The target is a nucleotidyltransferase domain-containing protein from Bordetella bronchiseptica, possibly a single domain of it.

Target sequence: MRHLDRVIEWLLVALDLADVTGVWLYGSYVRGAPDARDVDVMVRFKDGRADHAVKLRRRIEAEFEREFALPLHAIFLSEKEFREEATRVFVVLREAQRIK

Starting nanobody binder, numbered sequentially along the chain: QVQLVESGGGLVQAGDSLRLSCAASGLTSSIDIMGWFRQAPGREREFVASINWSTGKTYGTDSVKGRFAISRDNAKNTMYLQMNSLKPEDTAVYYCAAFILDSRGNPSIYWGQGTQVTVSS

Structure prediction before any mutation:
């Protein structure tokens, strides 16, 4: 099993929550760069859940690094922010892989 | 099916200008963002500039600021990139991209086939 497949499986379990409405991997790690030093993820969550999202982001960043010995850099956007920040979403997700 | 067709690339000398065009067709929904990316040999594809289709607001990467200008013609579903003061470092295949969010907020990105820009010294 590829290291990327293990990362995807872990993230799917960690983010298997009704409040999480989309998950995308992006950056050099998902492109297979041999010297990638972190994993980048964008998470979309339901409006009105900012406190839950902050706690979840902190938890998964800590747990991911403990599990994989790589930092996870996570961007959490509410559904409203996802639409309002469409340019950022476009630039970040240009070559992203959606996993959820 | 969405199709994006780039044109306007070519071979020019340093200091010259070029204007790229990207025409979109086959649209079933409104475009949210259009943009230009470029890829030089042996390098990753990099963002160049984008335009919000409804508002006309633009954004461009630092390396092209003041030299490149992105614009649109909504009636023709066409985006342009005016490239001035070209440098050999601008040599790349330039790709047009369209970013469309559906009613549930799910993104789709469509790409053109690319147009070559070569800037000789």

All structures and binding effects described here are predicted by computation, not measured in a laboratory.

## Round 1

With I33V in CDR1 and S54R in CDR2, would the binder hold the target more firmly?

Prediction: Yes, more firmly.

Valine is one carbon smaller than isoleucine but keeps the same contacts with the target's helical A86, T87 and F90. The binder's S54 has no lasting contact, while R54 sits near the target's R83, a pairing of like charges that would ordinarily repel. These contacts do not explain the gain, and neither swap can be credited alone. Both are carried forward, making this design the incumbent, the best so far.

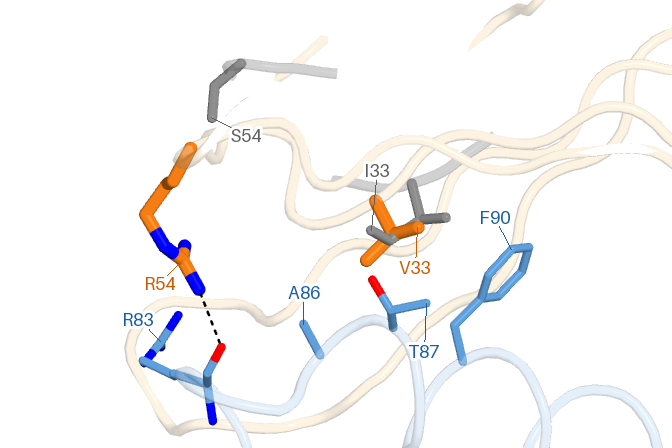
I33V and S54R beside the target's R83, A86, T87 and F90, with old side chains gray, new ones orange and target residues blue. Dashes in these pictures mark polar contacts in a single prediction; a bond that most other predictions lack is treated as absent in the text.

## Round 2

If L101Y and G105I, both in CDR3, were the only differences from the incumbent, would binding stay the same?

Prediction: No, it would fall sharply.

The binder's L101 rests against the target's F82 and R83, and the backbone of its G105 hydrogen bonds to the target's R44. The variant cannot be placed reliably on the target. Tyrosine may be too bulky, or branched isoleucine may forbid a backbone shape that glycine allows. Neither swap is kept.

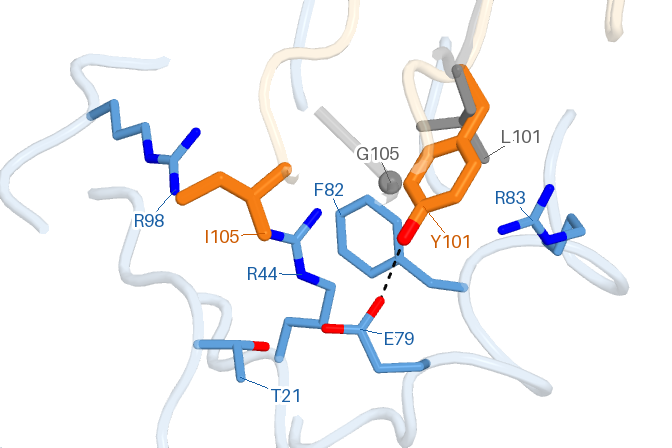
L101Y and G105I with nearby target residues, including R44, F82 and R83.

## Round 3

What is the verdict on R104E in CDR3: tighter, looser or the same binding?

Prediction: About the same.

The binder's R104 has no consistent partner, and glutamate only grazes the target's R44. Reversing a charge beside an arginine might seem useful, but this side chain probably lies too far out to matter. The incumbent stays.

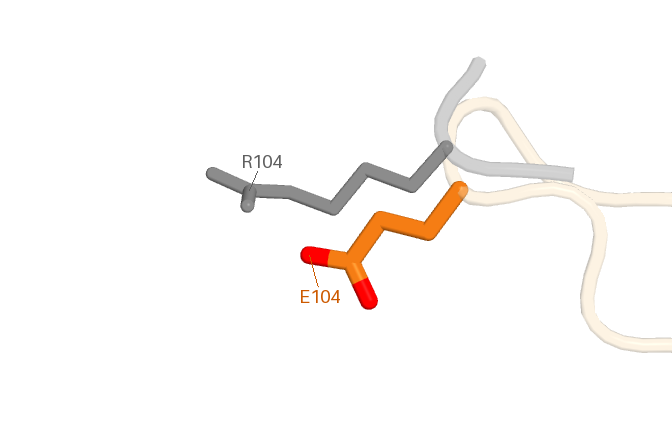
R104E, with no target residue near enough to be drawn.

## Round 4

Relative to the incumbent, would L101M in CDR3 be expected to raise or lower binding?

Prediction: Neither; binding would likely change little.

Methionine lies against the target's F82 and R83 just as leucine does. Both are nonpolar and similar in size, so either can plausibly cover an aromatic ring and the hydrocarbon stem of an arginine. The binder keeps L101.

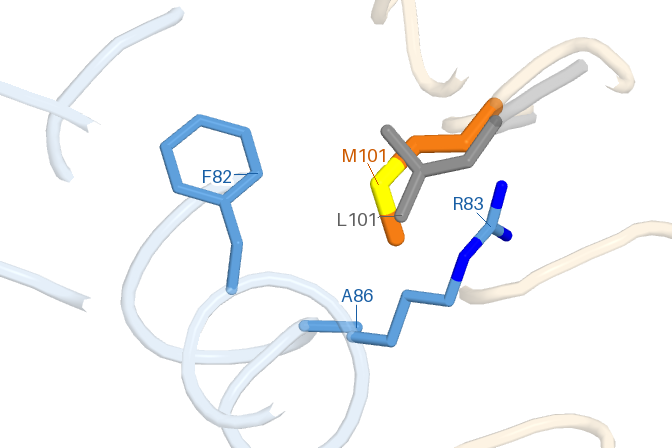
L101M beside the target's F82, R83 and A86.

## Round 5

Would the binder grip more firmly with R54Y in CDR2 and G105D in CDR3?

Prediction: No, far less firmly.

Tyrosine removes the positive charge near the target's R83, and aspartate offers a negative one where the binder's backbone meets the target's R44. Attractive as that sounds, no dependable binding arrangement emerges. Both setbacks so far replace the binder's G105, hinting that the loop needs glycine, although each includes a second swap. The incumbent stands.

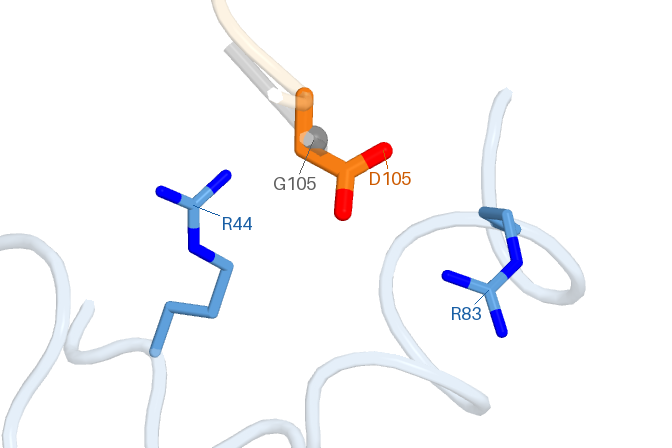
G105D beside the target's R44 and R83.

## Round 6

If S50R in CDR2 were the only change, would binding remain the same?

Prediction: No, it would decrease greatly.

The binder's small S50 just brushes the target's T87 and F90. With arginine there, the complex has no convincing structure. A long, charged side chain probably finds neither room nor a partner against this part of the helix, so a light contact need not mean free space. Serine stays.

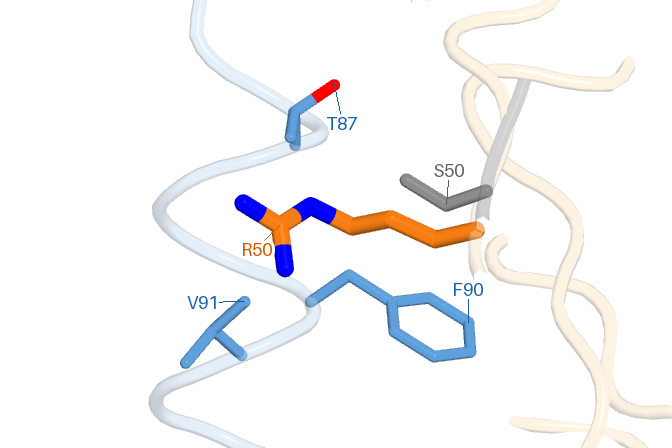
S50R beside the target's T87, F90 and V91.

## Round 7

Does I109V in CDR3 make binding tighter, looser or the same?

Prediction: Looser.

The binder's I109 reaches the target's F90, L93 and R94, while valine reaches only F90. The binder's framework F47 gains contact with the target's V91, apparently too little to compensate. The same trimming preserved the contacts at binder position 33, but here the extra carbon seems necessary to span the patch. Isoleucine is retained.

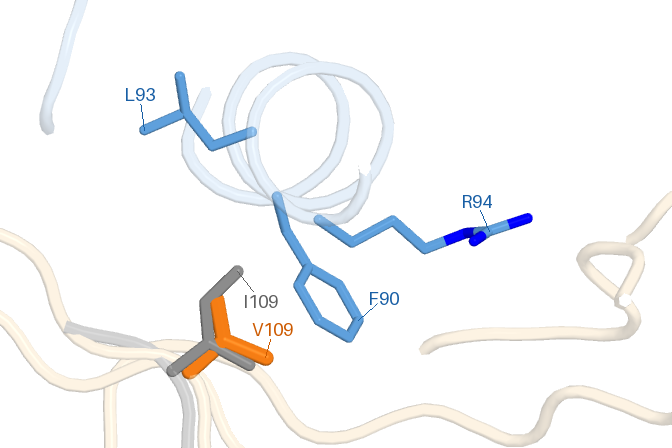
I109V beside the target's F90, L93 and R94.

## Round 8

Would R54K in CDR2, together with A97E in CDR3, be expected to raise or lower binding?

Prediction: Lower it, most likely by a wide margin.

Lysine preserves the positive charge at binder position 54. Glutamate is the more drastic change, because the binder's A97 is a lone methyl group against the target's F90. The variant's placement is uncertain. Burying an acid against that ring is the likelier cause, though the swaps are not tested separately. Both are dropped.

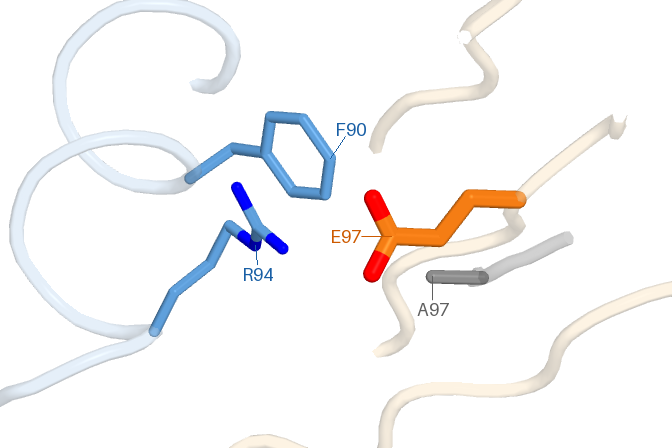
A97E beside the target's F90 and R94.

## Round 9

With P107L in CDR3, would the binder hold on more firmly?

Prediction: No, much less firmly.

The binder's P107 nestles among the target's W24, on a strand, and its helical F82 and L93. Leucine is also nonpolar, yet the variant finds no reliable fit. Proline's compact ring probably both suits this aromatic site and holds the loop in shape, which greasiness alone cannot do. Proline stays.

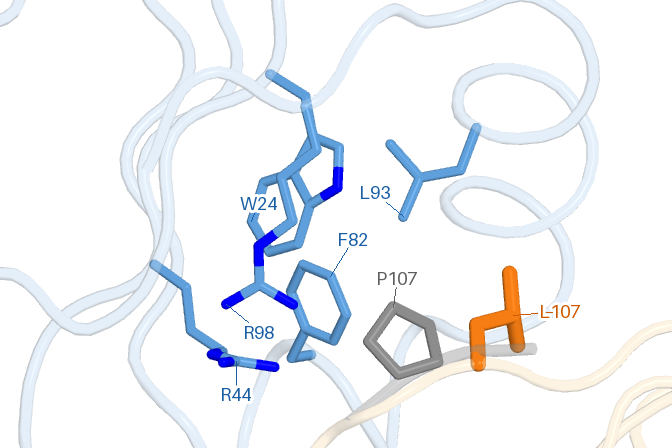
P107L among the target's W24, R44, F82, L93 and R98.

## Round 10

If the binder differed from the incumbent only by D102E in CDR3, would binding be unchanged?

Prediction: No, it would decrease.

The binder's D102 hydrogen bonds to the target's R83 through its backbone. Glutamate keeps the charge and adds one carbon, but the position of the binder becomes uncertain. A backbone contact does not readily explain this; perhaps the shorter acid helps brace the loop. The swap is set aside.

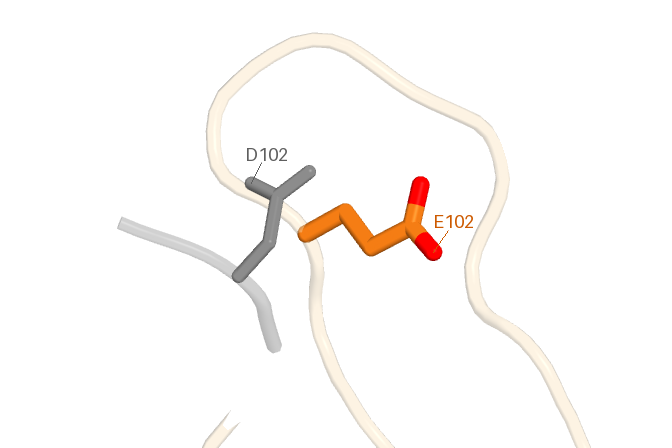
D102E, with no target residue within drawing range.

## Round 11

How do Y59R in CDR2 and P107K in CDR3 leave binding: tighter, looser or the same?

Prediction: Much looser.

The binder's Y59 has no regular contact at this stage, whereas its P107 touches the target's W24, F82 and L93. No trustworthy complex results. Lysine removes the ring and brings a charge to a nonpolar site bordered by arginines. That fits round 9, though Y59R may contribute too. The incumbent remains.

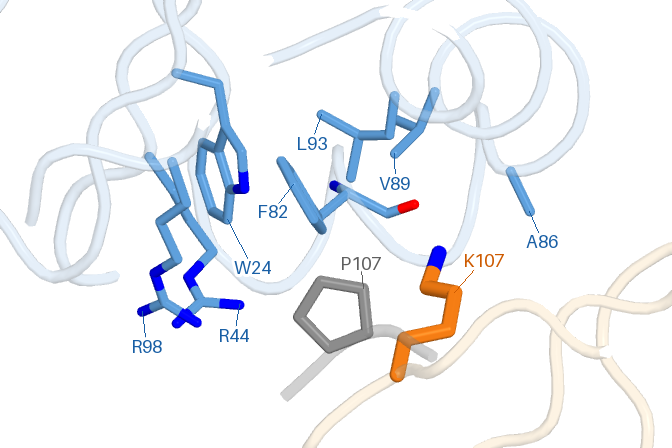
P107K, laid onto the incumbent's pose, with target residues including W24, F82 and L93.

## Round 12

Compared with the incumbent, should V33L in CDR1 plus I109G in CDR3 raise or lower binding?

Prediction: Lower it substantially, most likely.

Leucine changes the shape of the binder side chain facing the target's A86, T87 and F90. Glycine removes the one spanning the target's F90, L93 and R94, and the variant has no well-defined placement. Since even valine falls short at binder position 109, glycine is a plausible cause, and the effect of V33L remains unknown. Neither is kept.

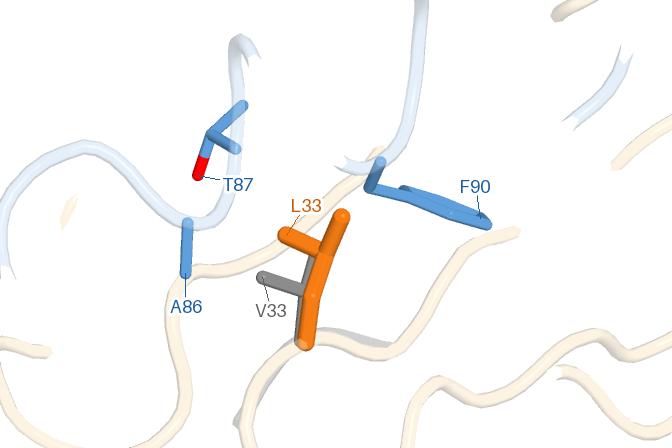
V33L, overlaid on the incumbent's pose, beside the target's A86, T87 and F90.

## Round 13

Would G35P in CDR1 give the binder a firmer hold?

Prediction: Yes, a much firmer one.

The binder's G35 scarcely reaches the target's F90, but proline sits against it. The ring probably fills a gap while stiffening the backbone. Neighbors adjust too: the binder's D32 gains contact with the target's A86, and its F47 with F90 and R94. Meanwhile the binder's V33, A97 and F99 lose touch with the target's T87, F90 and A86, respectively. G35P joins the incumbent.

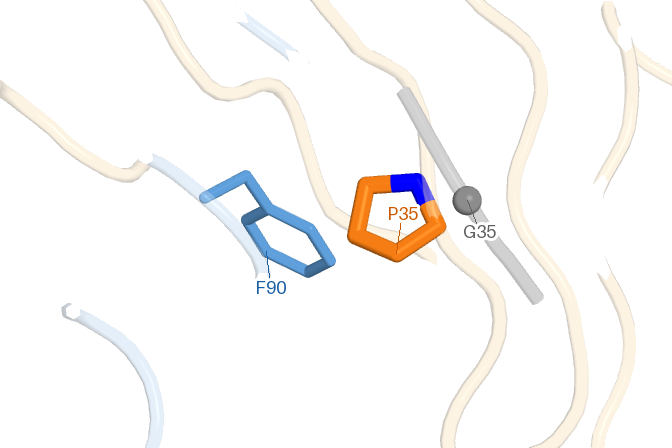
G35P beside the target's F90.

## Round 14

If D32T in CDR1 were the sole difference from this new incumbent, would binding stay level?

Prediction: No, it would drop steeply.

The binder's D32 forms a salt bridge with the target's R83 and touches A86. Neutral threonine keeps the A86 contact but loses the bridge, and the backbone hydrogen bond from the binder's L101 to that same arginine also disappears. The acid may hold the arginine where CDR3 can use it. Aspartate stays.

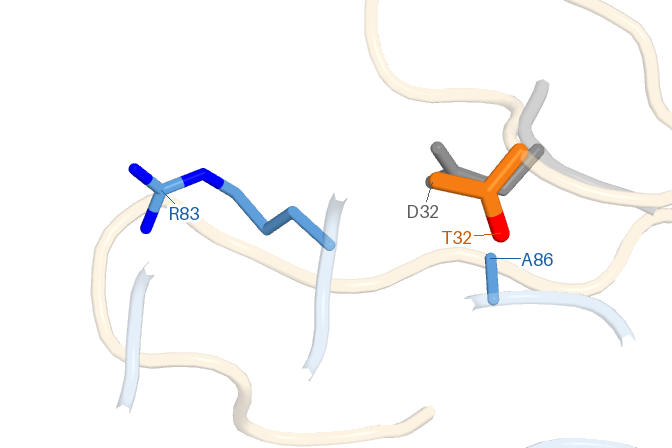
D32T beside the target's R83 and A86.

## Round 15

What is the verdict on R54S in CDR2 with L101P in CDR3: tighter, looser or the same?

Prediction: Far looser.

R54S restores the starting serine. The binder's L101 now touches the target's F82, R83 and A86, and its backbone hydrogen bonds to R83. With both swaps, no credible arrangement is found. Proline lacks a backbone NH and restricts the loop, whereas the tolerated methionine leaves the backbone free. That makes L101P a suspect, without clearing R54S. Both are discarded.

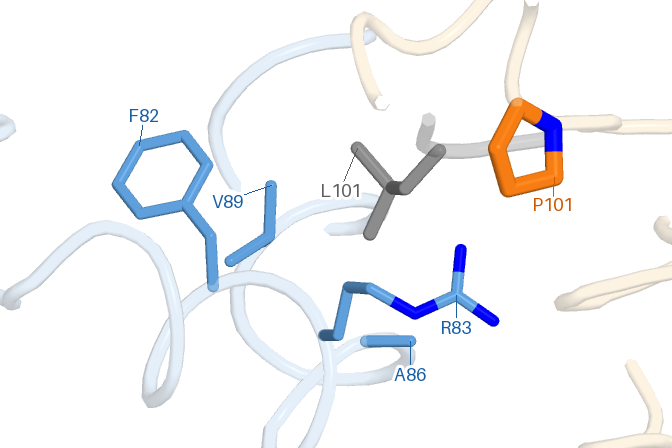
L101P, placed on the incumbent's pose, beside the target's F82, R83, A86 and V89.

## Round 16

Would P35F in CDR1 and G105P in CDR3 be expected to raise or lower binding?

Prediction: Lower it severely, in all likelihood.

The binder's P35 already meets the target's F90, so phenylalanine may overfill the space. At binder position 105, proline replaces the most flexible residue with the most constrained, just where the backbone bonds to the target's R44. Either could explain why the complex cannot be modelled with assurance. The incumbent holds.

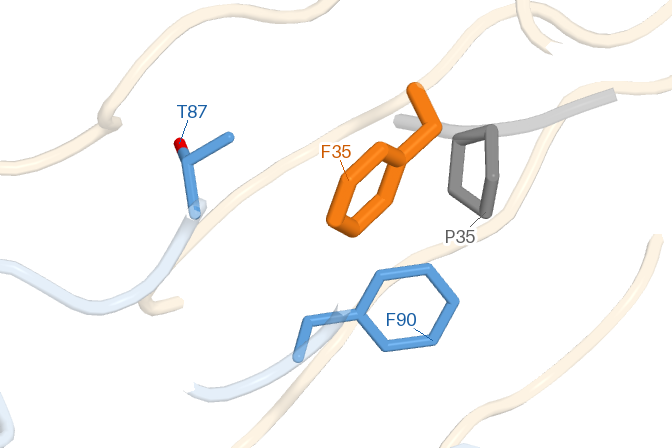
P35F beside the target's T87 and F90.

## Round 17

Carrying R54Y in CDR2 and N106D in CDR3, would the binder cling more firmly?

Prediction: No, far less firmly.

The binder's Y54 makes no steady contact. Its N106 hydrogen bonds to the target's R44, while D106 forms salt bridges with both R44 and R98. The binder's I109 also gains contact with the target's F90 and R94, though its D32 and L101 lose A86.

These contacts do not account for so large a decline. Stripping water from charged groups may offset the bridges, or R54 may matter in an unseen way: every pair replacing it fares badly, but none isolates it. Neither swap is kept.

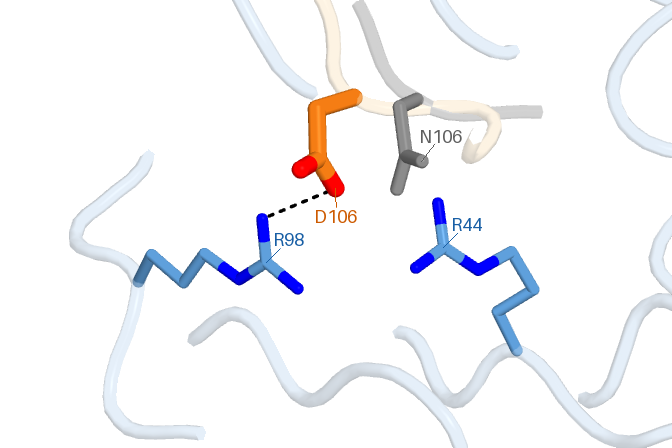
N106D beside the target's R44 and R98.

## Round 18

If N52L in CDR2 and F99L in CDR3 were the only changes, would binding remain the same?

Prediction: No, it would increase.

The binder's N52 hydrogen bonds to the target's T87, whereas L52 leans on A86. Its F99 touches the target's V89 and F90, and L99 adds A86. The whole binder shifts: its F47 and S50 now meet the target's T87, with S50 supplying a hydrogen bond. Its D32 loses the target's A86, and its V33 and F47 lose F90.

The leucines may seat the binder better against the helix, but neither earns separate credit. Both are carried forward.

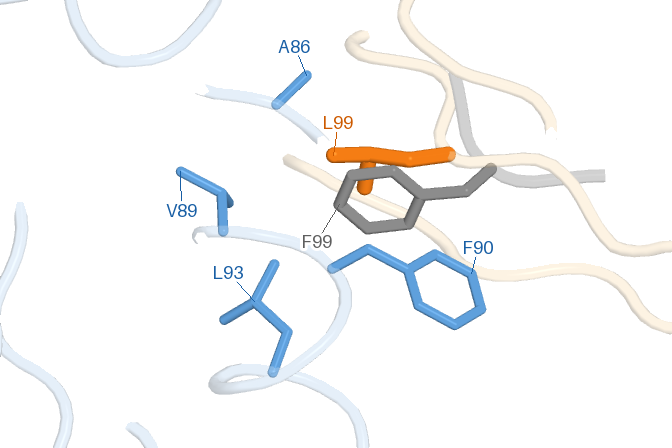
F99L beside the target's A86, V89, F90 and L93.

## What the target wants

The best design overall comes from round 18 and carries I33V, G35P, N52L, S54R and F99L. Its interface is modelled with confidence, and its predicted binding is far better than at the start.

Final sequence: QVQLVESGGGLVQAGDSLRLSCAASGLTSSIDVMPWFRQAPGREREFVASILWRTGKTYGTDSVKGRFAISRDNAKNTMYLQMNSLKPEDTAVYYCAALILDSRGNPSIYWGQGTQVTVSS

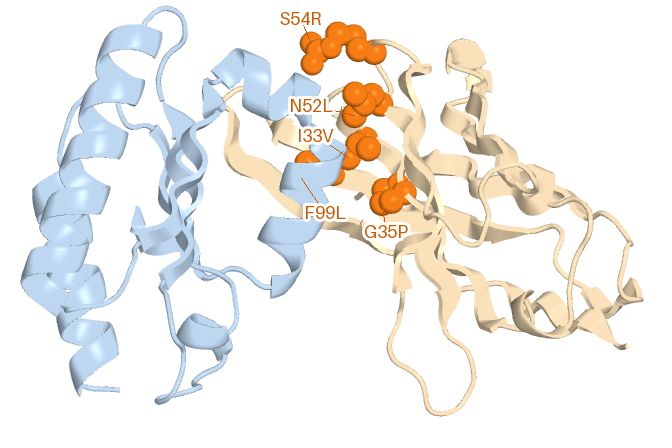
The final complex, with the target pale blue, the binder pale orange and side chains changed from the start as orange spheres.

The predictions favor closely fitted nonpolar side chains along the target's helical face. The target's F90 is central, surrounded by the binder's P35, F37, A97, L99, I109 and W111, and proline at 35 brings the clearest gain from a single swap. The binder's V33, L52 and L99 cover the target's A86, while its F47, Y59 and hydrogen-bonding S50 meet T87. Binder position 109 favors isoleucine's reach, 107 favors proline against the target's W24 and L93, and 101 accepts leucine or methionine.

Around this core, the predictions favor the binder's D32 paired with the target's R83, and its G105 backbone and N106 bonding to the target's R44 and R98, respectively. They also favor keeping the binder's D102 and, less certainly, R54. They disfavor long, charged residues at binder position 50 and probably 97, trimming I109, and replacing P107 or, on the evidence of paired swaps, G105. Extra salt bridges alone do not guarantee better predicted binding.